# Tuning a minibinder against YifE

The target is the UPF0438 protein YifE from Litoribrevibacter.

Target sequence: MDKNSFLSGRTFYDVQHFPNGFSREGVFSIRESELLSDCGHTISQLNSGSVEPQNPDQEKMLEFLQGKRDPETDLERIWSKYQTHLNKQYIAMRTMYTETGSSHQESDSSDF

Starting binder: QFLLSEEQLRIIKRIFKDAKNSPYAPYINPFMFFRVVLEEEFGLKDLSNKEVLEQYERLKAFQ

Predicted structure:
């Protein structure tokens, strides 16, 4: 997969969930952090459905994002690691809130 | 092959609703989030994409 197919001119950041950058947490190597920073904005837009894929590499990335195939490239494995870390962080935070007992009210609106 | 119970589907629906209302919502990939929820809440690991997708479709259809 050609990383040039995912360059957007915008650096990908997640300062709320990775306040010290991607490489500081011990999850990503310097190389992985650079790839995520260079390509992550485009992947995030494909992930949210904000843009249509613009080239064949992006089309393949979308299939991966939808769970239609396993990761096959370094970029896809890096994105999986980012998602796993983010999602586990959320679940841990959510468990802390529910243990404090303030949020058992539910509405029927549960779809993503 | 595994099959989620109706109770497990209710629990997951609640987790998804809470995540939608969190600061994490713009960053989450829903399929990968579902996989993490299966692992963290029910200990369901090492599932194939096919197995996960089949149950994810059940979740989306579940009321």
């Amino acid at each position: 997969m050609d990383k040039n197919s995912f360059l957007s001119g915008r650096t990908f950041y997640d300062v709320q969930h990775f306040p010290n950058g991607f490489s500081r947490e011990g999850v990503f190597s310097i190389r992985e952090s650079e790839l995520l920073s260079d390509c992550g904005h485009t992947i995030s837009q494909l992930n949210s459905g904000s843009v249509e894929p613009q080239n064949p590499d992006q089309e393949k990335m979308l299939e991966f994002l939808q769970g239609k195939r396993d990761p096959e490239t370094d970029l896809e494995r890096i994105w999986s690691k980012y998602q796993t870390h983010l999602n586990k962080q959320y679940i841990a935070m959510r468990t802390m809130y529910t243990e404090t007992g303030s949020s058992h009210q539910e509405s029927d609106s549960s779809d993503f | 092959q595994f099959l989620l119970s109706e109770e497990q589907l209710r629990i997951i629906k609640r987790i998804f609703k809470d995540a939608k209302n969190s600061p994490y919502a713009p960053y989450i990939n829903p399929f990968m989030f579902f996989r993490v929820v299966l692992e963290e809440e029910f200990g369901l690991k090492d599932l194939s994409n096919k197995e996960v997708l089949e149950q994810y479709e059940r979740l989306k259809a579940f009321q």

All structures and all effects of sequence changes described here come from computational prediction, not measurement.

## 1. Ala19→Leu and Asn49→Arg

Problem: What do longer side chains in the binder's first and third helices achieve?

Solution: Little change is expected. Leu19 keeps alanine's contacts with target Tyr90. Arg49 lies along the target's Gly67–Asp70 loop and forms a salt bridge with Asp70, but asparagine already hydrogen-bonds to this loop, so the trade may be even.

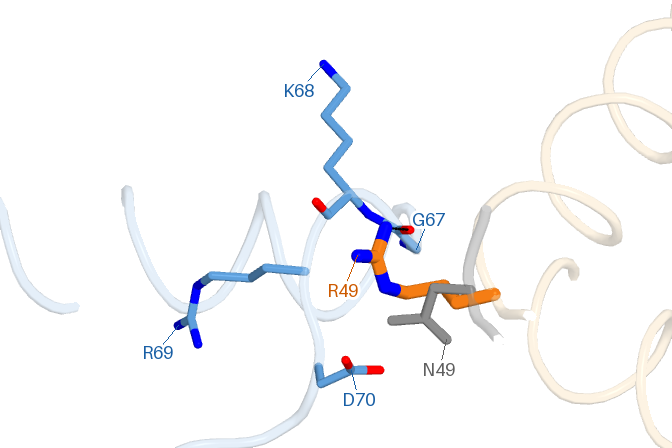
Asn49→Arg beside target Gly67 to Asp70, with the old side chain gray, the new one orange and target residues blue. Dashes in these pictures mark polar contacts in a single prediction; the discussion ignores those that don't recur across predictions.

## 2. Asn49→Asp

Problem: Can an acid replace this amide?

Solution: It is expected to hurt. The hydrogen bonds to target Arg69 and Asp70 disappear, and the new negative charge sits near Asp70, which probably repels it.

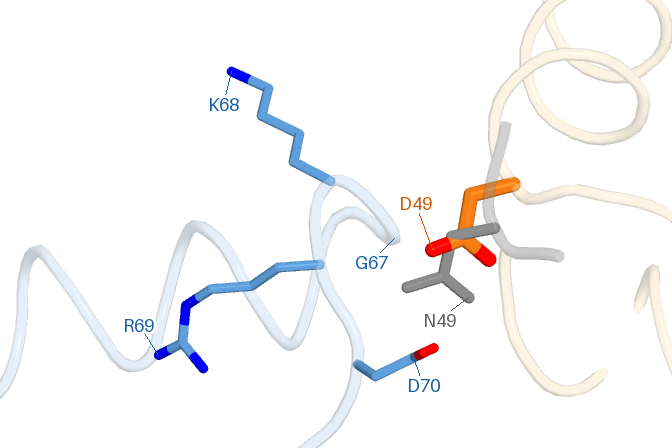
Asn49→Asp beside target Gly67 to Asp70.

## 3. Ala19→Ser and Phe33→Asn

Problem: How do two small polar residues fare beside target Tyr90?

Solution: They are expected to hurt badly. In the parent sequence, the best design so far, both positions touch Tyr90, and Phe33 also covers target Asn87 and Ile91. Losing nonpolar surface may be responsible, but the variant cannot be placed reliably on the target.

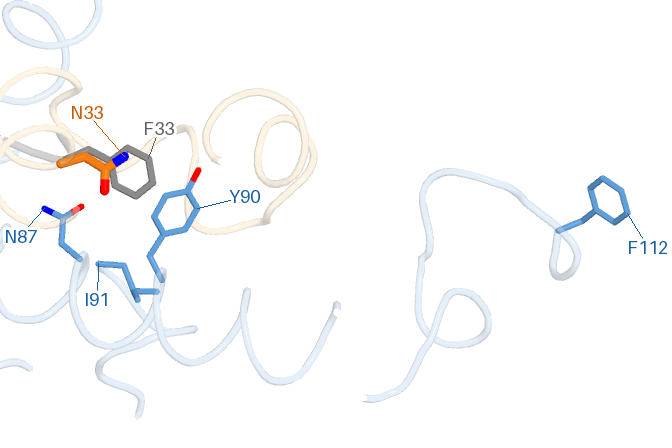
Phe33→Asn with target Asn87, Tyr90 and Ile91.

## 4. Asp18→Phe and Pro23→Phe

Problem: What follows from adding aromatic rings to the binder's first helix and the loop after it?

Solution: The pair is expected to hurt greatly. Phe23 meets target Gln16, but Phe18 gives up a salt bridge to target Arg94 and only grazes Tyr90. Removing proline may also loosen the loop, so either replacement could be responsible.

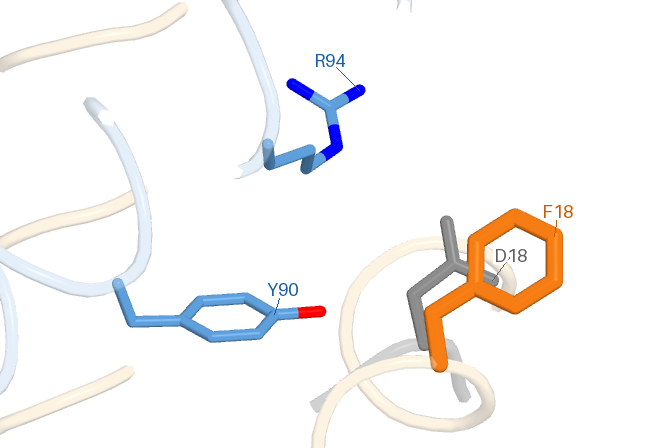
Asp18→Phe with target Tyr90 and Arg94.

## 5. Lys17→Glu and Tyr24→Glu

Problem: Do two new glutamates make a difference?

Solution: The predicted effect is neutral. Position 17 has no lasting contact either way. Loop residue 24 trades broad packing, including on target Leu86, Gln89 and Met93, for hydrogen bonds to target Gln16 and His17, while still touching Tyr90.

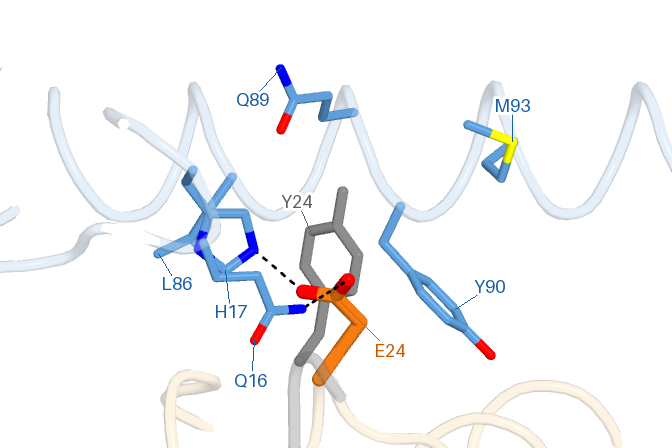
Tyr24→Glu among target Gln16, His17, Leu86, Gln89, Tyr90 and Met93.

## 6. Ala19→Val and Tyr24→Glu

Problem: What if Glu24 comes with valine at position 19?

Solution: This is expected to help, and the variant becomes the parent sequence. Glu24 again bonds to target Gln16 and His17, Val19 keeps the contacts with target Tyr90, and binder Tyr27 now reaches Gln16. Valine may fit more snugly than alanine, but neither replacement is tested alone.

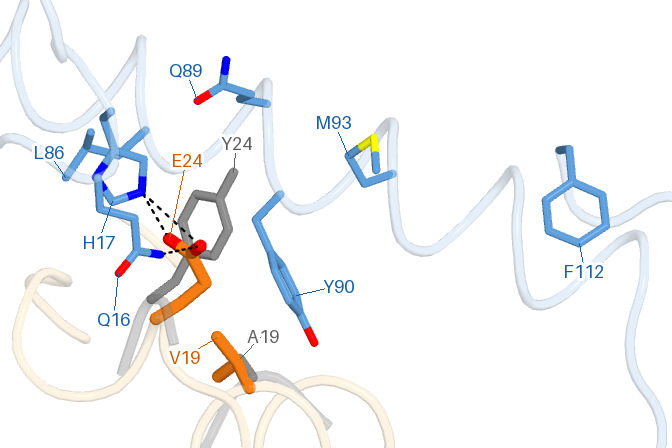
Tyr24→Glu and Ala19→Val with target residues including Gln16, His17 and Tyr90.

## 7. Leu44→Ile

Problem: Does side-chain branching matter in a binder loop off the interface?

Solution: The replacement is expected to help, and Ile44 joins Val19 and Glu24 in the parent sequence. Neither leucine nor isoleucine holds a contact with the target. Binder Asn49 gains packing against target Gly67 and Arg69 and now bonds to Asp70 through its backbone, so the effect may be indirect.

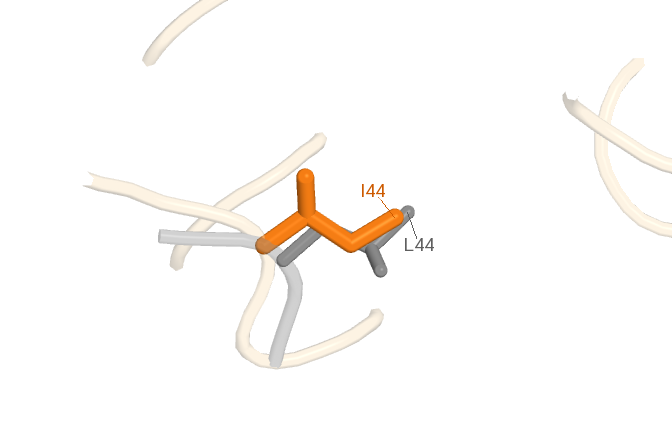
Leu44→Ile, with no target residue near enough to draw.

## 8. Glu24→Asp and Phe33→Tyr

Problem: How does the binder take a shorter acid and an added hydroxyl?

Solution: Together they are expected to hurt. Both positions keep their partners, but amid gains elsewhere, binder Asp18 loses its salt bridge to target Arg94, and binder Ile28 its backbone bond to target Asn47. A small shift in seating could explain this.

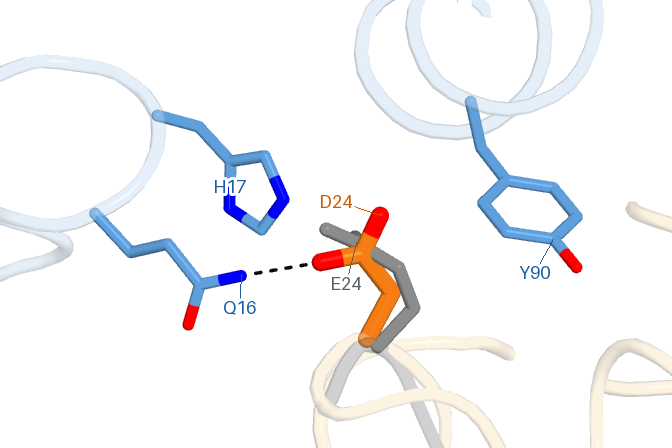
Glu24→Asp with target Gln16, His17 and Tyr90.

## 9. Phe33→Trp and Glu40→Arg

Problem: What do a larger ring and a reversed charge do in the binder's second helix?

Solution: They are expected to hurt severely. Trp33 keeps the same neighbors and Arg40 adds a hydrogen bond to target Thr95, yet binder Ile15 leaves target Arg94 and binder Val19 loses its backbone bond to Tyr90. The extra bulk may displace the first helix.

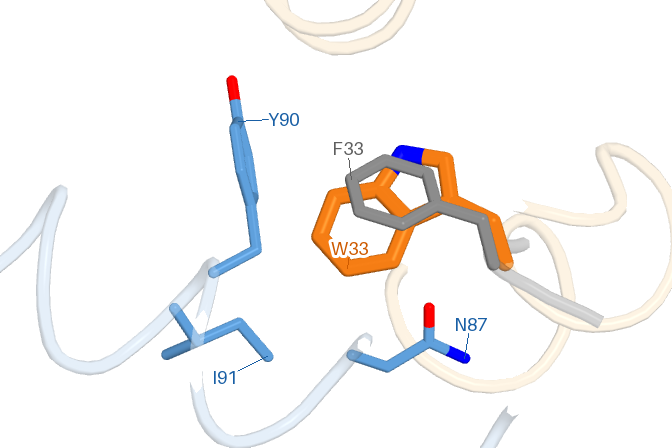
Phe33→Trp with target Asn87, Tyr90 and Ile91.

## 10. Glu24→Arg and Lys50→Asp

Problem: What happens when two binder charges flip in opposite directions?

Solution: This variant is expected to hurt considerably. Arg24 bonds to target His17, Gln89 and Leu86 but no longer to Gln16. Asp50 loses lysine's faint touch on target Gly67, and binder Glu39 loses its salt bridge to target Lys88. The two replacements' effects cannot be separated.

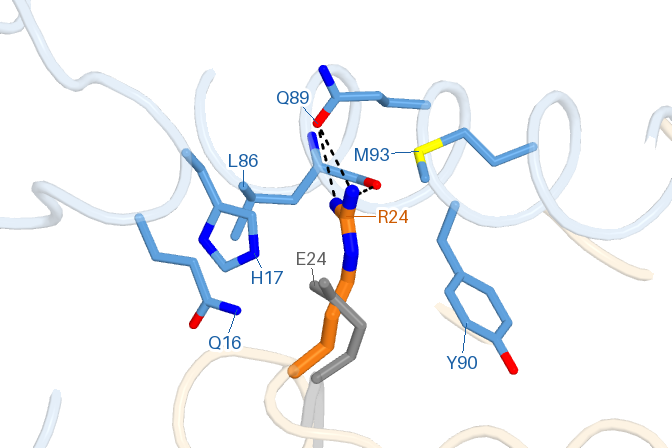
Glu24→Arg with target Gln16, His17, Leu86, Gln89 and Tyr90.

## 11. Phe33→Gln

Problem: Can a polar side chain do this ring's job?

Solution: Glutamine is expected to hurt sharply. It hydrogen-bonds to target Asn87 but abandons Tyr90 and Ile91. As a lone replacement, it suggests that covering those hydrophobic side chains is worth more than the new bond.

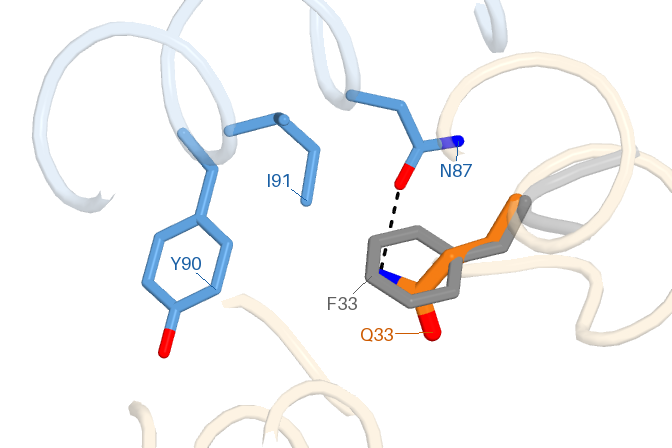
Phe33→Gln with target Asn87, Tyr90 and Ile91.

## 12. Val37→Ile

Problem: What does one more carbon in the binder's second helix bring?

Solution: It is expected neither to help nor to hurt. Both side chains merely brush target Ile91, and Val37 stays.

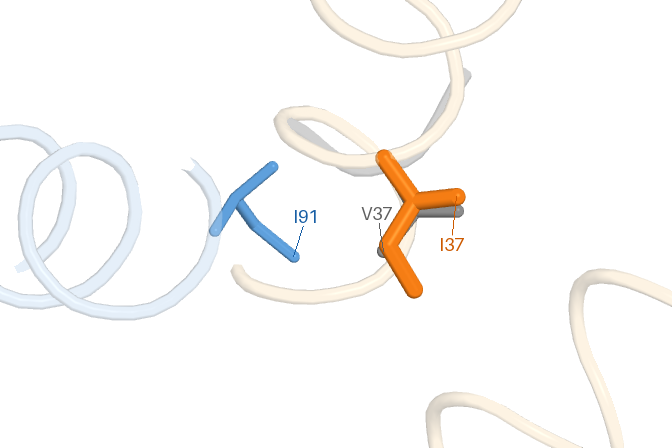
Val37→Ile near target Ile91.

## 13. Glu24→His

Problem: Does binder position 24 need its negative charge?

Solution: Apparently not, as histidine is expected to do about as well. It loses the bond to target Gln16 but keeps the one to His17 and rests against both His17 and Tyr90, which may compensate. The parent sequence keeps Glu24.

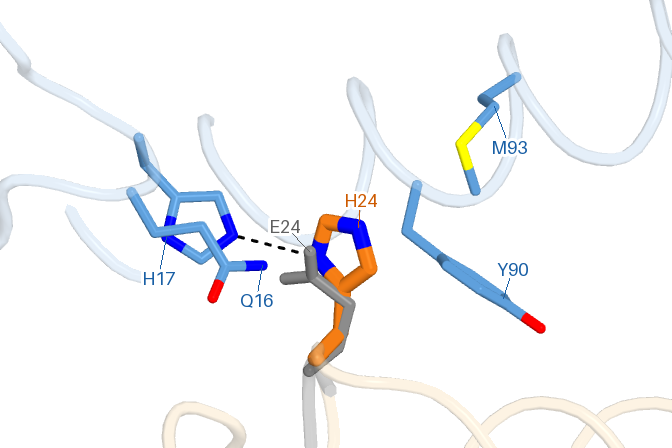
Glu24→His with target Gln16, His17, Tyr90 and Met93.

## 14. Phe31→Met

Problem: How does a flexible hydrophobic chain compare with a ring in the second helix?

Solution: Methionine is expected to hurt. It still touches target Gln66 and Gly67, but contacts elsewhere lapse, including binder Asn49 against Gly67. A flat ring may lie more steadily on this target surface.

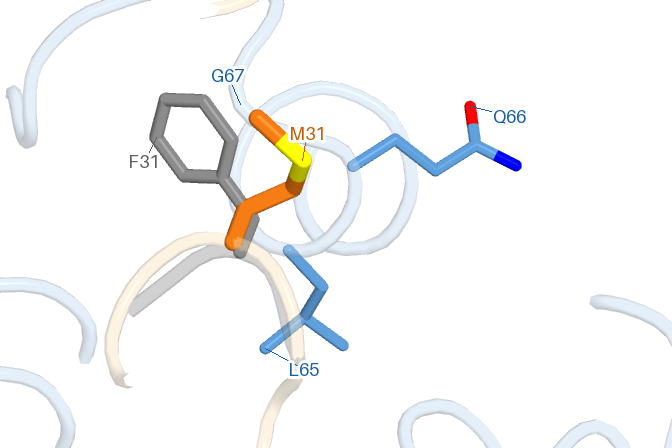
Phe31→Met with target Leu65, Gln66 and Gly67.

## 15. Met32→Lys

Problem: Can a charged chain of similar length stand in for methionine?

Solution: Lysine is expected to hurt a great deal, and no dependable binding arrangement emerges. Binder Met32 nestles among target Phe64, Leu65, Trp79 and Gln83, a largely hydrophobic pocket where burying a charge is probably costly.

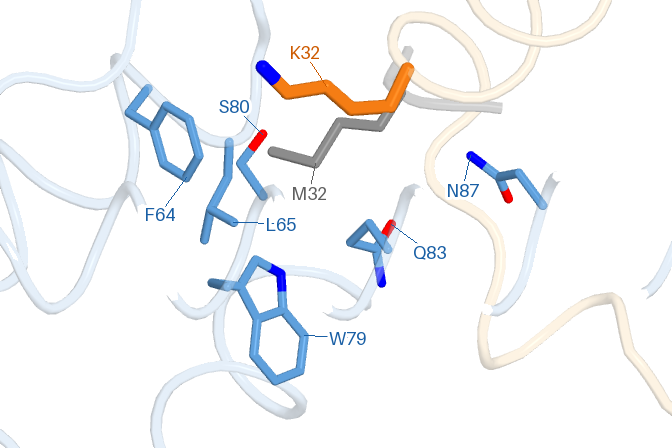
Met32→Lys with target Phe64, Leu65, Trp79 and Gln83.

## 16. Pro26→Gly and Lys50→Ser

Problem: What comes of smaller residues in the binder's loop and third helix?

Solution: No real difference is expected, and neither is kept. Position 26 makes no consistent contact, while position 50 only skims target Gly67 before and after.

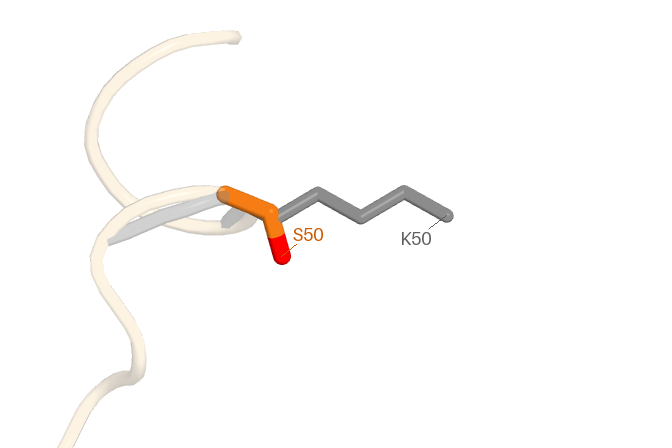
Lys50→Ser, with no target residue near enough to draw.

## 17. Val19→Leu and Asn49→Arg

Problem: How do the first variant's residues behave in the current parent sequence?

Solution: Here they are expected to hurt. Arg49 again pairs with target Asp70 and Leu19 still meets target Tyr90, but binder Tyr27 slips off target Gln16 and His17, and binder Met32 off target Trp79. Leucine now displaces valine in an altered background, which may explain the different outcome.

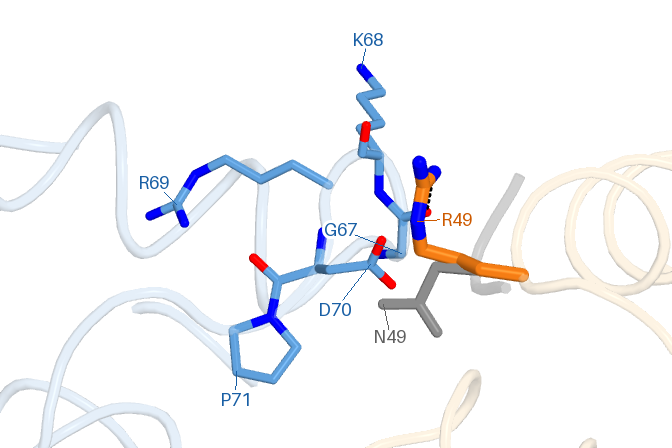
Asn49→Arg beside target Gly67 to Pro71.

## 18. Tyr27→Arg

Problem: What does a positive loop residue do opposite target Asp14?

Solution: It is expected to hurt. Arg27 forms a salt bridge with Asp14 and keeps the backbone bond to target Gln83, but loses the ring's packing against target Gln16 and His17. That packing seems to outweigh the charge pair.

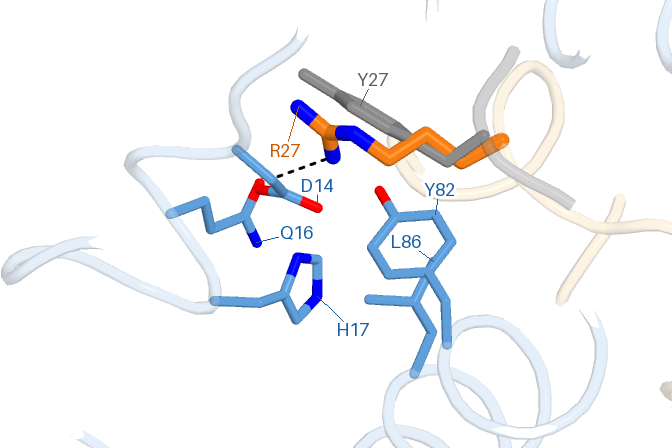
Tyr27→Arg with target Asp14, Gln16, His17, Tyr82 and Leu86.

## What this target wants

The best design is variant 7, carrying Ala19→Val, Tyr24→Glu and Leu44→Ile, which together are expected to help greatly relative to the start.

Final binder: QFLLSEEQLRIIKRIFKDVKNSPEAPYINPFMFFRVVLEEEFGIKDLSNKEVLEQYERLKAFQ

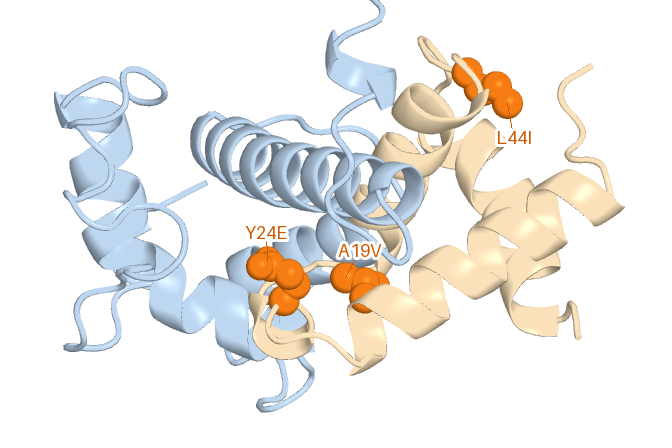
The final complex, with the target pale blue, the binder pale orange and the replaced side chains as orange spheres.

The predictions favor a hydrophobic face on the binder's second helix: Met32 in the target's Phe64–Leu65–Trp79 pocket, Phe33 against target Tyr90 and Ile91, and Phe31 over target Gln66 and Gly67. In the preceding loop they favor aromatic Tyr27, and glutamate or histidine at position 24 to bond with target His17.

Around this core, binder Asp18 pairs with target Arg94, Val19 meets target Tyr90, and Asn49 holds the target's Gly67–Asp70 loop. Binder Asn29, never varied, hydrogen-bonds to target Asn47, Leu65 and Gln83. Ile44 is favored without direct contact.

The predictions argue against lysine at binder position 32, a polar replacement for the ring at 33, aspartate at 49, and giving up the rings at 27 or 31. Larger rings at 33 and loss of Asp18 also look unfavorable, though both appear only in paired replacements.